Q: What chemical problem does this site pose?

A: The target, a protein containing a flagellar motor switch FliG C-terminal domain, offers helices on which leucines and isoleucines lie among lysines and glutamates. A binder has to cover greasy patches while accommodating the charges beside them. All structures and outcomes here are computed, and none has been verified by measurement.

Q: The target sequence is: MAMPEIPDIKPDIDLKREDVISLLLASIALEEISLAHIMNAEAEKIQEILKTCKTDELFEINDKVDKILMKAIKKEMLLQFKFENVLDLIKCNKFKKYDD

The starting design, a minibinder with two helices, is: MSKKNKKRLEKYFKLMDESDEAEIEEIEILKDLSNPKKVKKLEKLVKKIRKLNIEAIELLGEVFEDIKKKKKKKKKKKQ

Folding the sequences together gives this model.
Amino acid sequence: MAMPEIPDIKPDIDLKREDVISLLLASIALEEISLAHIMNAEAEKIQEILKTCKTDELFEINDKVDKILMKAIKKEMLLQFKFENVLDLIKCNKFKKYDD
Amino acid sequence: MSKKNKKRLEKYFKLMDESDEAEIEEIEILKDLSNPKKVKKLEKLVKKIRKLNIEAIELLGEVFEDIKKKKKKKKKKKQ
Repeated sequence: MAMPEIPDIKPDIDLKREDVISLLLASIALEEISLAHIMNAEAEKIQEILKTCKTDELFEINDKVDKILMKAIKKEMLLQFKFENVLDLIKCNKFKKYDD
Repeated sequence: MSKKNKKRLEKYFKLMDESDEAEIEEIEILKDLSNPKKVKKLEKLVKKIRKLNIEAIELLGEVFEDIKKKKKKKKKKKQ
């Protein structure tokens, strides 16, 4: 897997947590880019469809567009929850590190 | 027109639902990463989510490309 890079720096205890946090931040960034592509593509292509569709086709297409938009909004909410949990991991790394 | 595109949209919704289910599981795992098995599962979930999202985006693009092609055909048939 070519996604996460392991740092050259040698803090033995933090290496696995830092790799996991880097993986998660990269994953969130890629998902946000994917969502932005969906939202931009839908807006432009919906306008093109509306210009050329007959009235009866508009009702069916409008329903499908609403469902696509609803799914994108749900995904964005899930990404915000994931990001907040990653921020919590970063905070815990500062305070919970020393057990023994 | 649209039977093929209706099937593509149905699959898009299924893939997005699967991606969301995996993301909910990921969110729960992030609450406690003390177990090494959970860290391995997290990596698998990240890969799964990315694959599902890419496939869903490709299906949506196919729908829009098909719509564009039919508009082009209608313009050519002006008589």

In this binder, Lys6 forms a salt bridge with target Glu60, Glu43 grazes Leu23, and Ile57 rests on Ser34 and Ile38. Does K6R + E43S + I57N reduce affinity?

A: No, it is predicted to raise it, and this design becomes the parent for further replacements. Arg6 keeps the bridge, Ser43 still grazes Leu23, and Asn57 hydrogen-bonds to Ser34 while staying against Ile38. Pairing an amide with that hydroxyl may help, though no replacement can be credited separately.

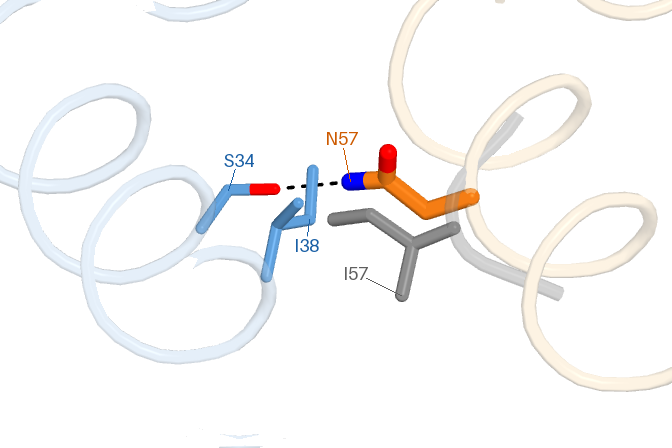
I57N beside target Ser34 and Ile38, with the old side chain gray, the new one orange and target residues blue. Each close-up shows one of several predicted models, with close polar atoms joined by dashes; the text follows the consensus of the predictions, so the two can differ.

Q: Binder Leu9 lies against target Lys64, Asp20 bridges to Lys71, Lys74 and Lys75 and touches Leu78, and Ile67 meets Ile49. What would you expect L9K + D20F + I67L to do to binding?

A: Probably weaken it greatly, so the parent stays. No reliable pose emerges. A positive charge beside Lys64, or a bulky ring replacing a small polar group among lysines, could be responsible.

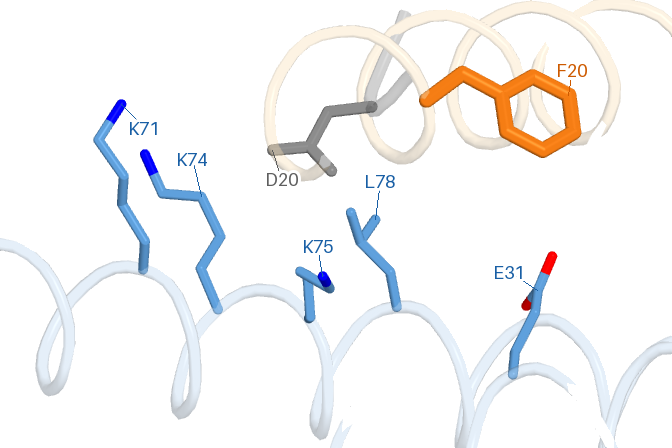
D20F with target Lys71, Lys74, Lys75 and Leu78.

Q: Binder Leu9, again, sits against target Lys64. Is L9F worth making?

A: Probably, yes. A gain in binding is predicted, and Phe9 is carried forward. It still meets Lys64, and the broad ring may cover that lysine's hydrocarbon stem better. Binder Phe64 also gains contact with target Ile68, while binder Met1 trades a backbone hydrogen bond to Glu60 for contact with Ile61.

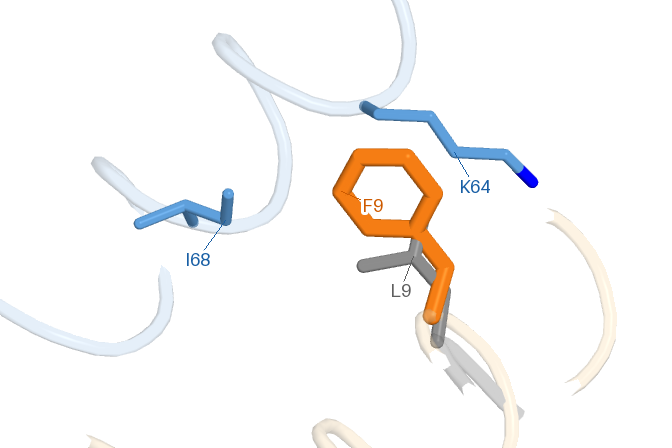
L9F with target Lys64 and Ile68.

Q: With binder Phe9 now on target Lys64, is F9I tolerated without loss of affinity?

A: No, the prediction is that affinity falls, and Phe9 stays. Ile9 still reaches Lys64, but binder Phe64 loses target Ile68. Since leucine also trails phenylalanine, ring size or shape seems to matter beyond greasiness.

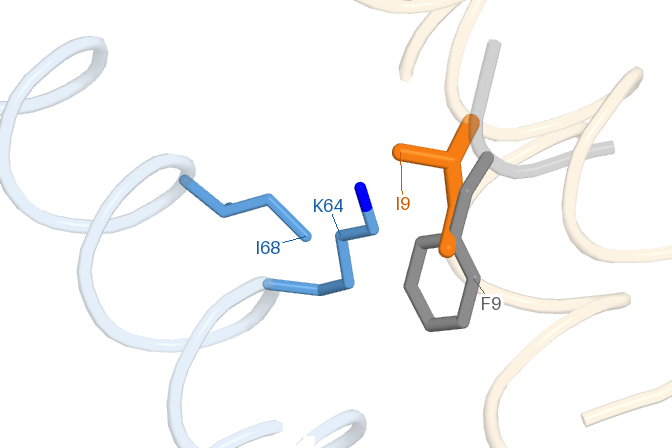
F9I with target Lys64 and Ile68.

Q: Binder Ser43, in the second helix, has no lasting contact with the target. Does S43D make it bind better?

A: No, modelled binding is far worse, and Ser43 remains. The binder has no dependable pose. A short carboxylate may sit badly near target Leu23, but the starting design holds a pose with glutamate here, so charge alone is an incomplete explanation.

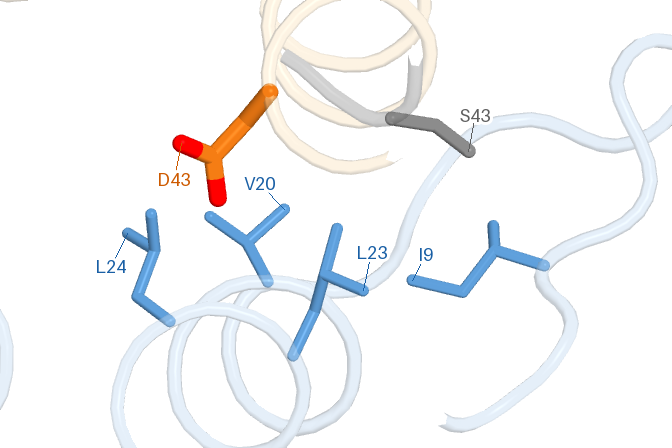
S43D laid onto the parent's pose, with target Val20, Leu23 and Leu24.

Q: Binder Lys31, in the first helix, only brushes target Asn85. Is K31E better, worse or a tie?

A: Better, by prediction, and it joins the parent. Glu31 also just brushes Asn85, so contacts don't explain the gain. Reducing the positive charge of a lysine-rich binder facing many target lysines might contribute.

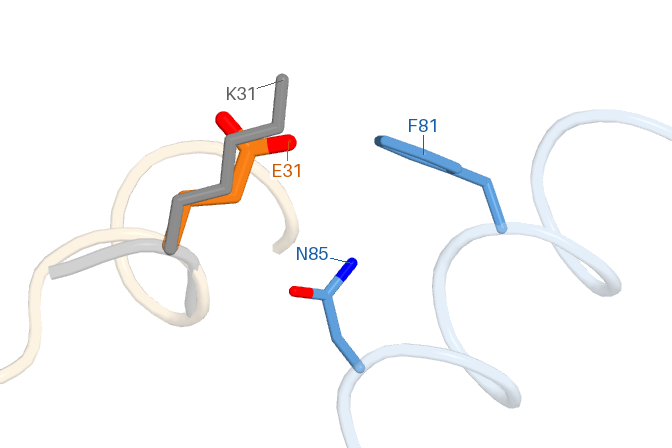
K31E with target Phe81 and Asn85.

Q: Binder Phe64 nestles among target Glu42, Lys45, Ile46, Ile49 and Ile68. Does F64T reduce affinity?

A: Yes, a reduction is predicted, and Phe64 is kept. Thr64 hydrogen-bonds to Glu42 and touches Lys45, but leaves the isoleucines. The pose shifts, and binder Val46 comes off target Leu23 and Ser27. The new hydrogen bond apparently cannot repay the lost nonpolar burial.

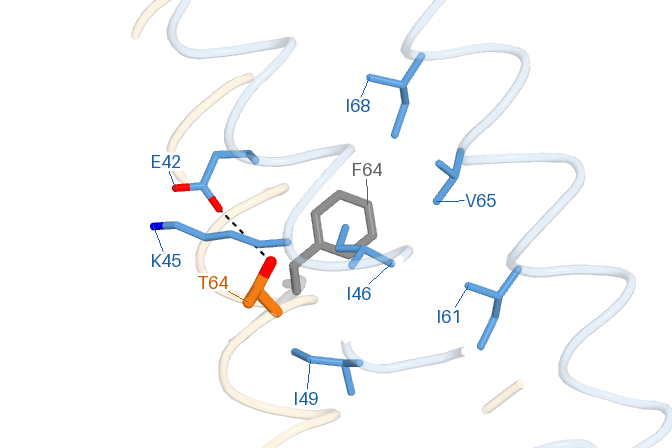
F64T with target Glu42, Lys45, Ile46, Ile49 and Ile68.

Q: Binder Glu23 bridges to target Lys75 and Lys82 and rests on Leu78, close to the like charge of target Glu31. What should E23D do to binding?

A: Probably weaken it, so Glu23 stays. Asp23 has the same partners, which leaves the loss unexplained by contacts. Its shorter reach or lower helix propensity may be the cost.

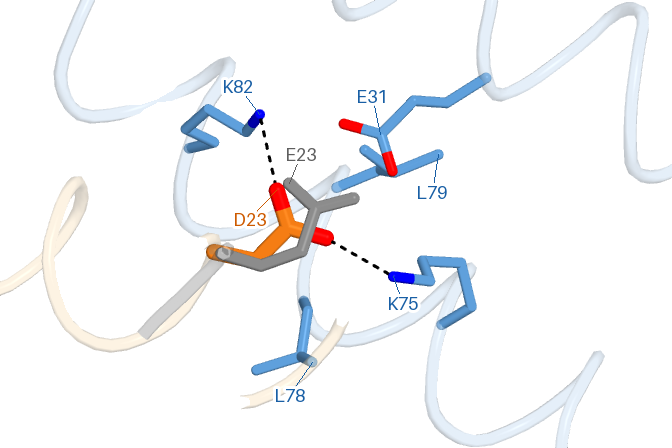
E23D with target Glu31, Lys75, Leu78 and Lys82.

Q: Binder Leu30 lies on target Leu24 and Asn85. Would L30V be worth it?

A: Probably not; binding is predicted to fall, and the parent keeps Leu30. Val30 retains those partners and even adds Leu89, so the contacts offer no clear cause. Valine is smaller and branches close to the backbone, which may suit this helix less well.

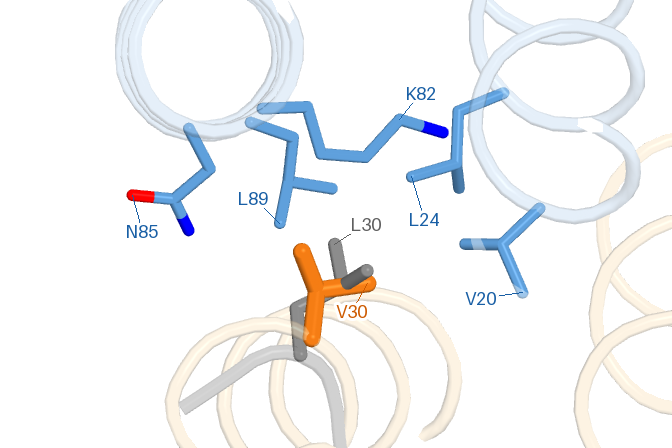
L30V with target Leu24, Asn85 and Leu89.

Q: Binder Asp20 bridges to target Lys74 and Lys75 and touches Leu78, loop residue Leu33 meets Leu89, Lys40 has no steady partner, and Gly61 makes a backbone hydrogen bond to Lys45. Is D20N + L33M + K40R + G61H tolerated?

A: Yes, and predicted affinity even improves, making this the parent. Asn20 hydrogen-bonds to Lys75 and the backbone of Lys71, while lying against Lys74 and Leu78. Met33 stays on Leu89, Arg40 comes near the like-charged Lys16, and His61 adds a side-chain hydrogen bond to Lys45. The new hydrogen bonds may outweigh the lost bridges, but the individual contributions are unknown.

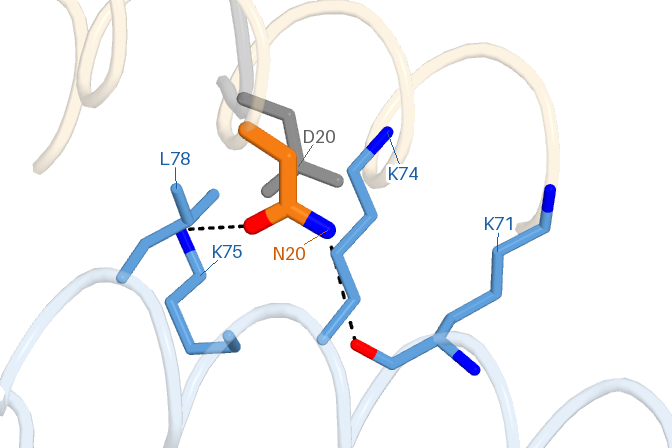
D20N with target Lys71, Lys74, Lys75 and Leu78.

Q: In this parent, binder Phe9 covers target Lys64 and Ile68. Does F9N improve binding?

A: No, computed binding is much worse, and Phe9 is retained. Asn9 merely skims Lys45 and Lys64, and binder Met1 loses Glu60 and Ile61. A small polar amide probably leaves the nonpolar patch uncovered, loosening this end of the first helix.

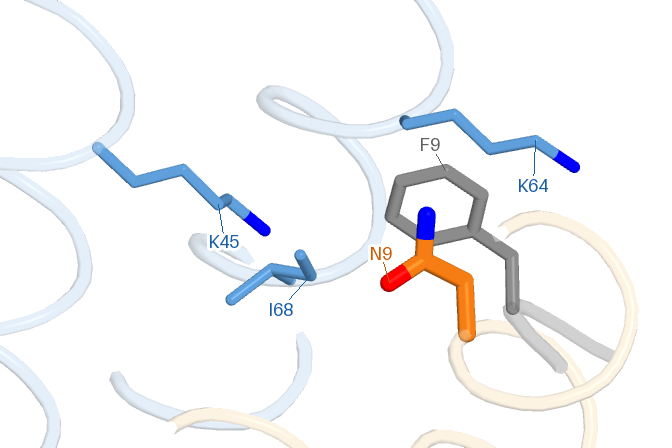
F9N with target Lys45, Lys64 and Ile68.

Q: Binder Glu31 brushes target Asn85, and Val46 rests on Leu23 and Ser27. Binder Phe64 contacts Glu42, Lys45, Ile46 and Ile68, while binder Lys71 bridges to Glu57 and lies along Ile49, Thr52 and Cys53. How would you tag E31R + V46A + F64Y + K71H: better, worse or tie?

A: Worse, by a wide predicted margin, so none is adopted. Arg31 still brushes Asn85, Ala46 loses steady contact, Tyr64 holds only Lys45 and Ile46, and His71 gives up Ile49 and the bridge. Losses spread along the second helix probably add up, though the blame cannot be divided.

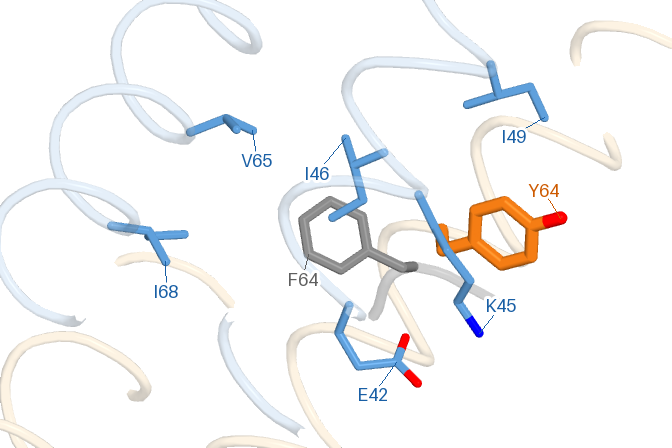
F64Y with target Glu42, Lys45, Ile46 and Ile68.

Q: Binder Glu65 lies against target Lys45 and forms a salt bridge with it. Does E65H reduce affinity?

A: No, predicted affinity stays about the same, and the parent is unchanged. His65 hardly reaches Lys45, suggesting that this bridge adds little, as is common for ion pairs exposed to water.

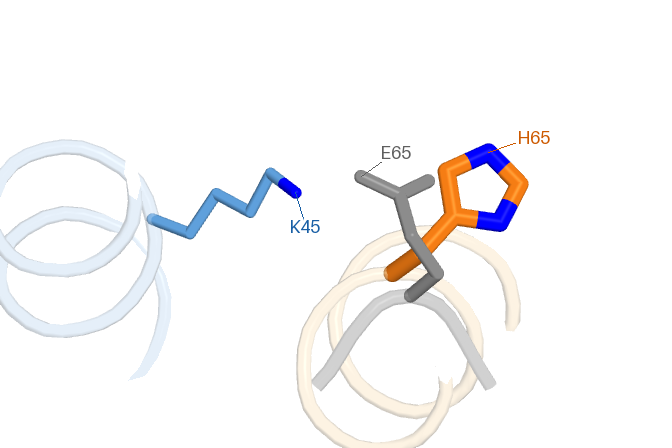
E65H with target Lys45.

Q: Binder Glu23 pairs with target Lys75 and Lys82, Phe64 sits by Ile46 and Ile68, and binder Lys71 bridges to Glu57 beside Ile49, Thr52 and Cys53. What do you expect from E23D + F64T + K71V?

A: Probably weaker binding, so the parent stands. Asp23 keeps its bridges, Thr64 hydrogen-bonds to Glu42 but loses Ile68, and Val71 touches Ile49 and Cys53 with no bridge. E23D and F64T each lower predicted binding alone, so this says little about Val71.

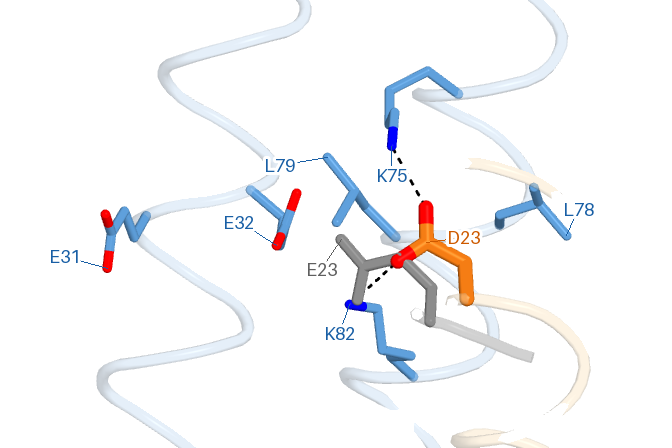
E23D with target Glu31, Lys75, Leu78 and Lys82.

Q: Binder Asn20 hydrogen-bonds to target Lys71 and Lys75, Glu23 pairs with Lys75 and Lys82, and Asn57 hydrogen-bonds to Ser34 beside Ile38. Is N20Y + E23K + N57L worth trying?

A: Probably not; binding is predicted to fall sharply, and all are dropped. No trustworthy pose is found. Binder Lys23 would face lysines that glutamate attracts, Tyr20 may crowd its neighbours, and Leu57 cannot hydrogen-bond through its side chain. Any of these could contribute.

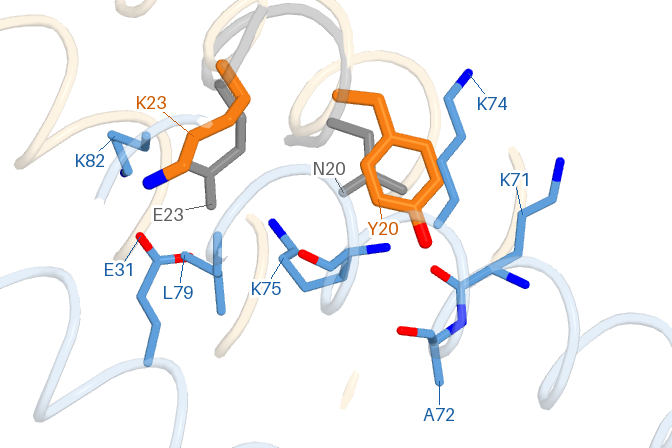
N20Y and E23K laid onto the parent's pose, with target Glu31, Lys71, Lys74, Lys75 and Lys82.

Q: Binder Asn20 hydrogen-bonds to target Lys71 and Lys75, Met33 touches Leu89, and Phe64 contacts Glu42, Lys45, Ile46 and Ile68. Is N20D + M33F + F64T tolerated without loss of affinity?

A: No, a large loss is predicted, and the parent stays. Asp20 bridges to target Lys71, Lys74 and Lys75, and Phe33 spreads over Arg17, Val20 and Leu89. Thr64 again hydrogen-bonds to Glu42 but leaves the isoleucines. F64T probably accounts for part of the loss, and the other replacements cannot be judged separately.

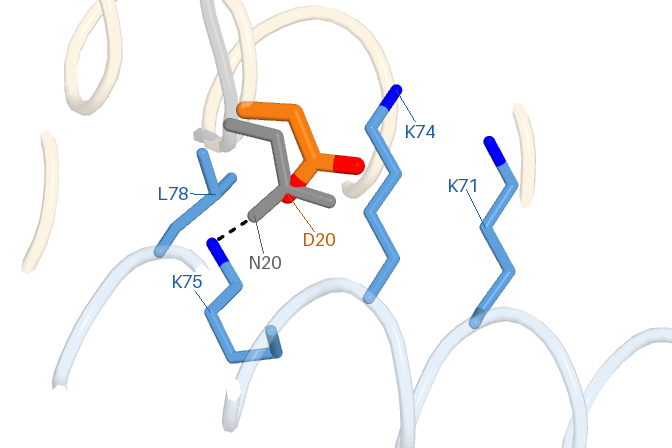
N20D with target Lys71, Lys74, Lys75 and Leu78.

Q: Which design is best overall?

A: The one carrying K6R + L9F + D20N + K31E + L33M + K40R + E43S + I57N + G61H. It is predicted to bind far better than the starting design, with a confidently modelled interface.

Its sequence is: MSKKNRKRFEKYFKLMDESNEAEIEEIEILEDMSNPKKVRKLSKLVKKIRKLNIEANELLHEVFEDIKKKKKKKKKKKQ

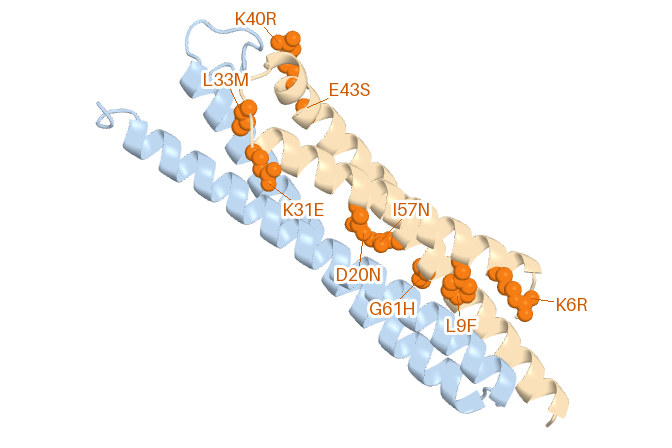
The whole final complex, with the target pale blue, the binder pale orange and side chains that differ from the start as orange spheres.

Q: What does this target want from a binder?

A: The predictions favor phenylalanine at binder positions 9 and 64, both reaching target Ile68, with Phe9 also covering Lys64 and Phe64 meeting Ile46. Along the first helix, they favor glutamate over aspartate at 23, between target Lys75 and Lys82, and leucine over valine at 30, against Leu24. Glutamate beats lysine at 31, for uncertain reasons.

Hydrogen-bonding side chains at binder positions 20, 57 and 61 appear to suit target Lys75, Ser34 and Lys45 respectively, although each arrives with other replacements. The salt bridge from binder Glu65 looks dispensable.

The predictions argue against smaller or polar substitutes for either phenylalanine, and against aspartate at 43. More tentatively, they disfavor aromatic bulk at 20 and positive charge at 9 or 23, which appear only in combinations that lose a reliable pose.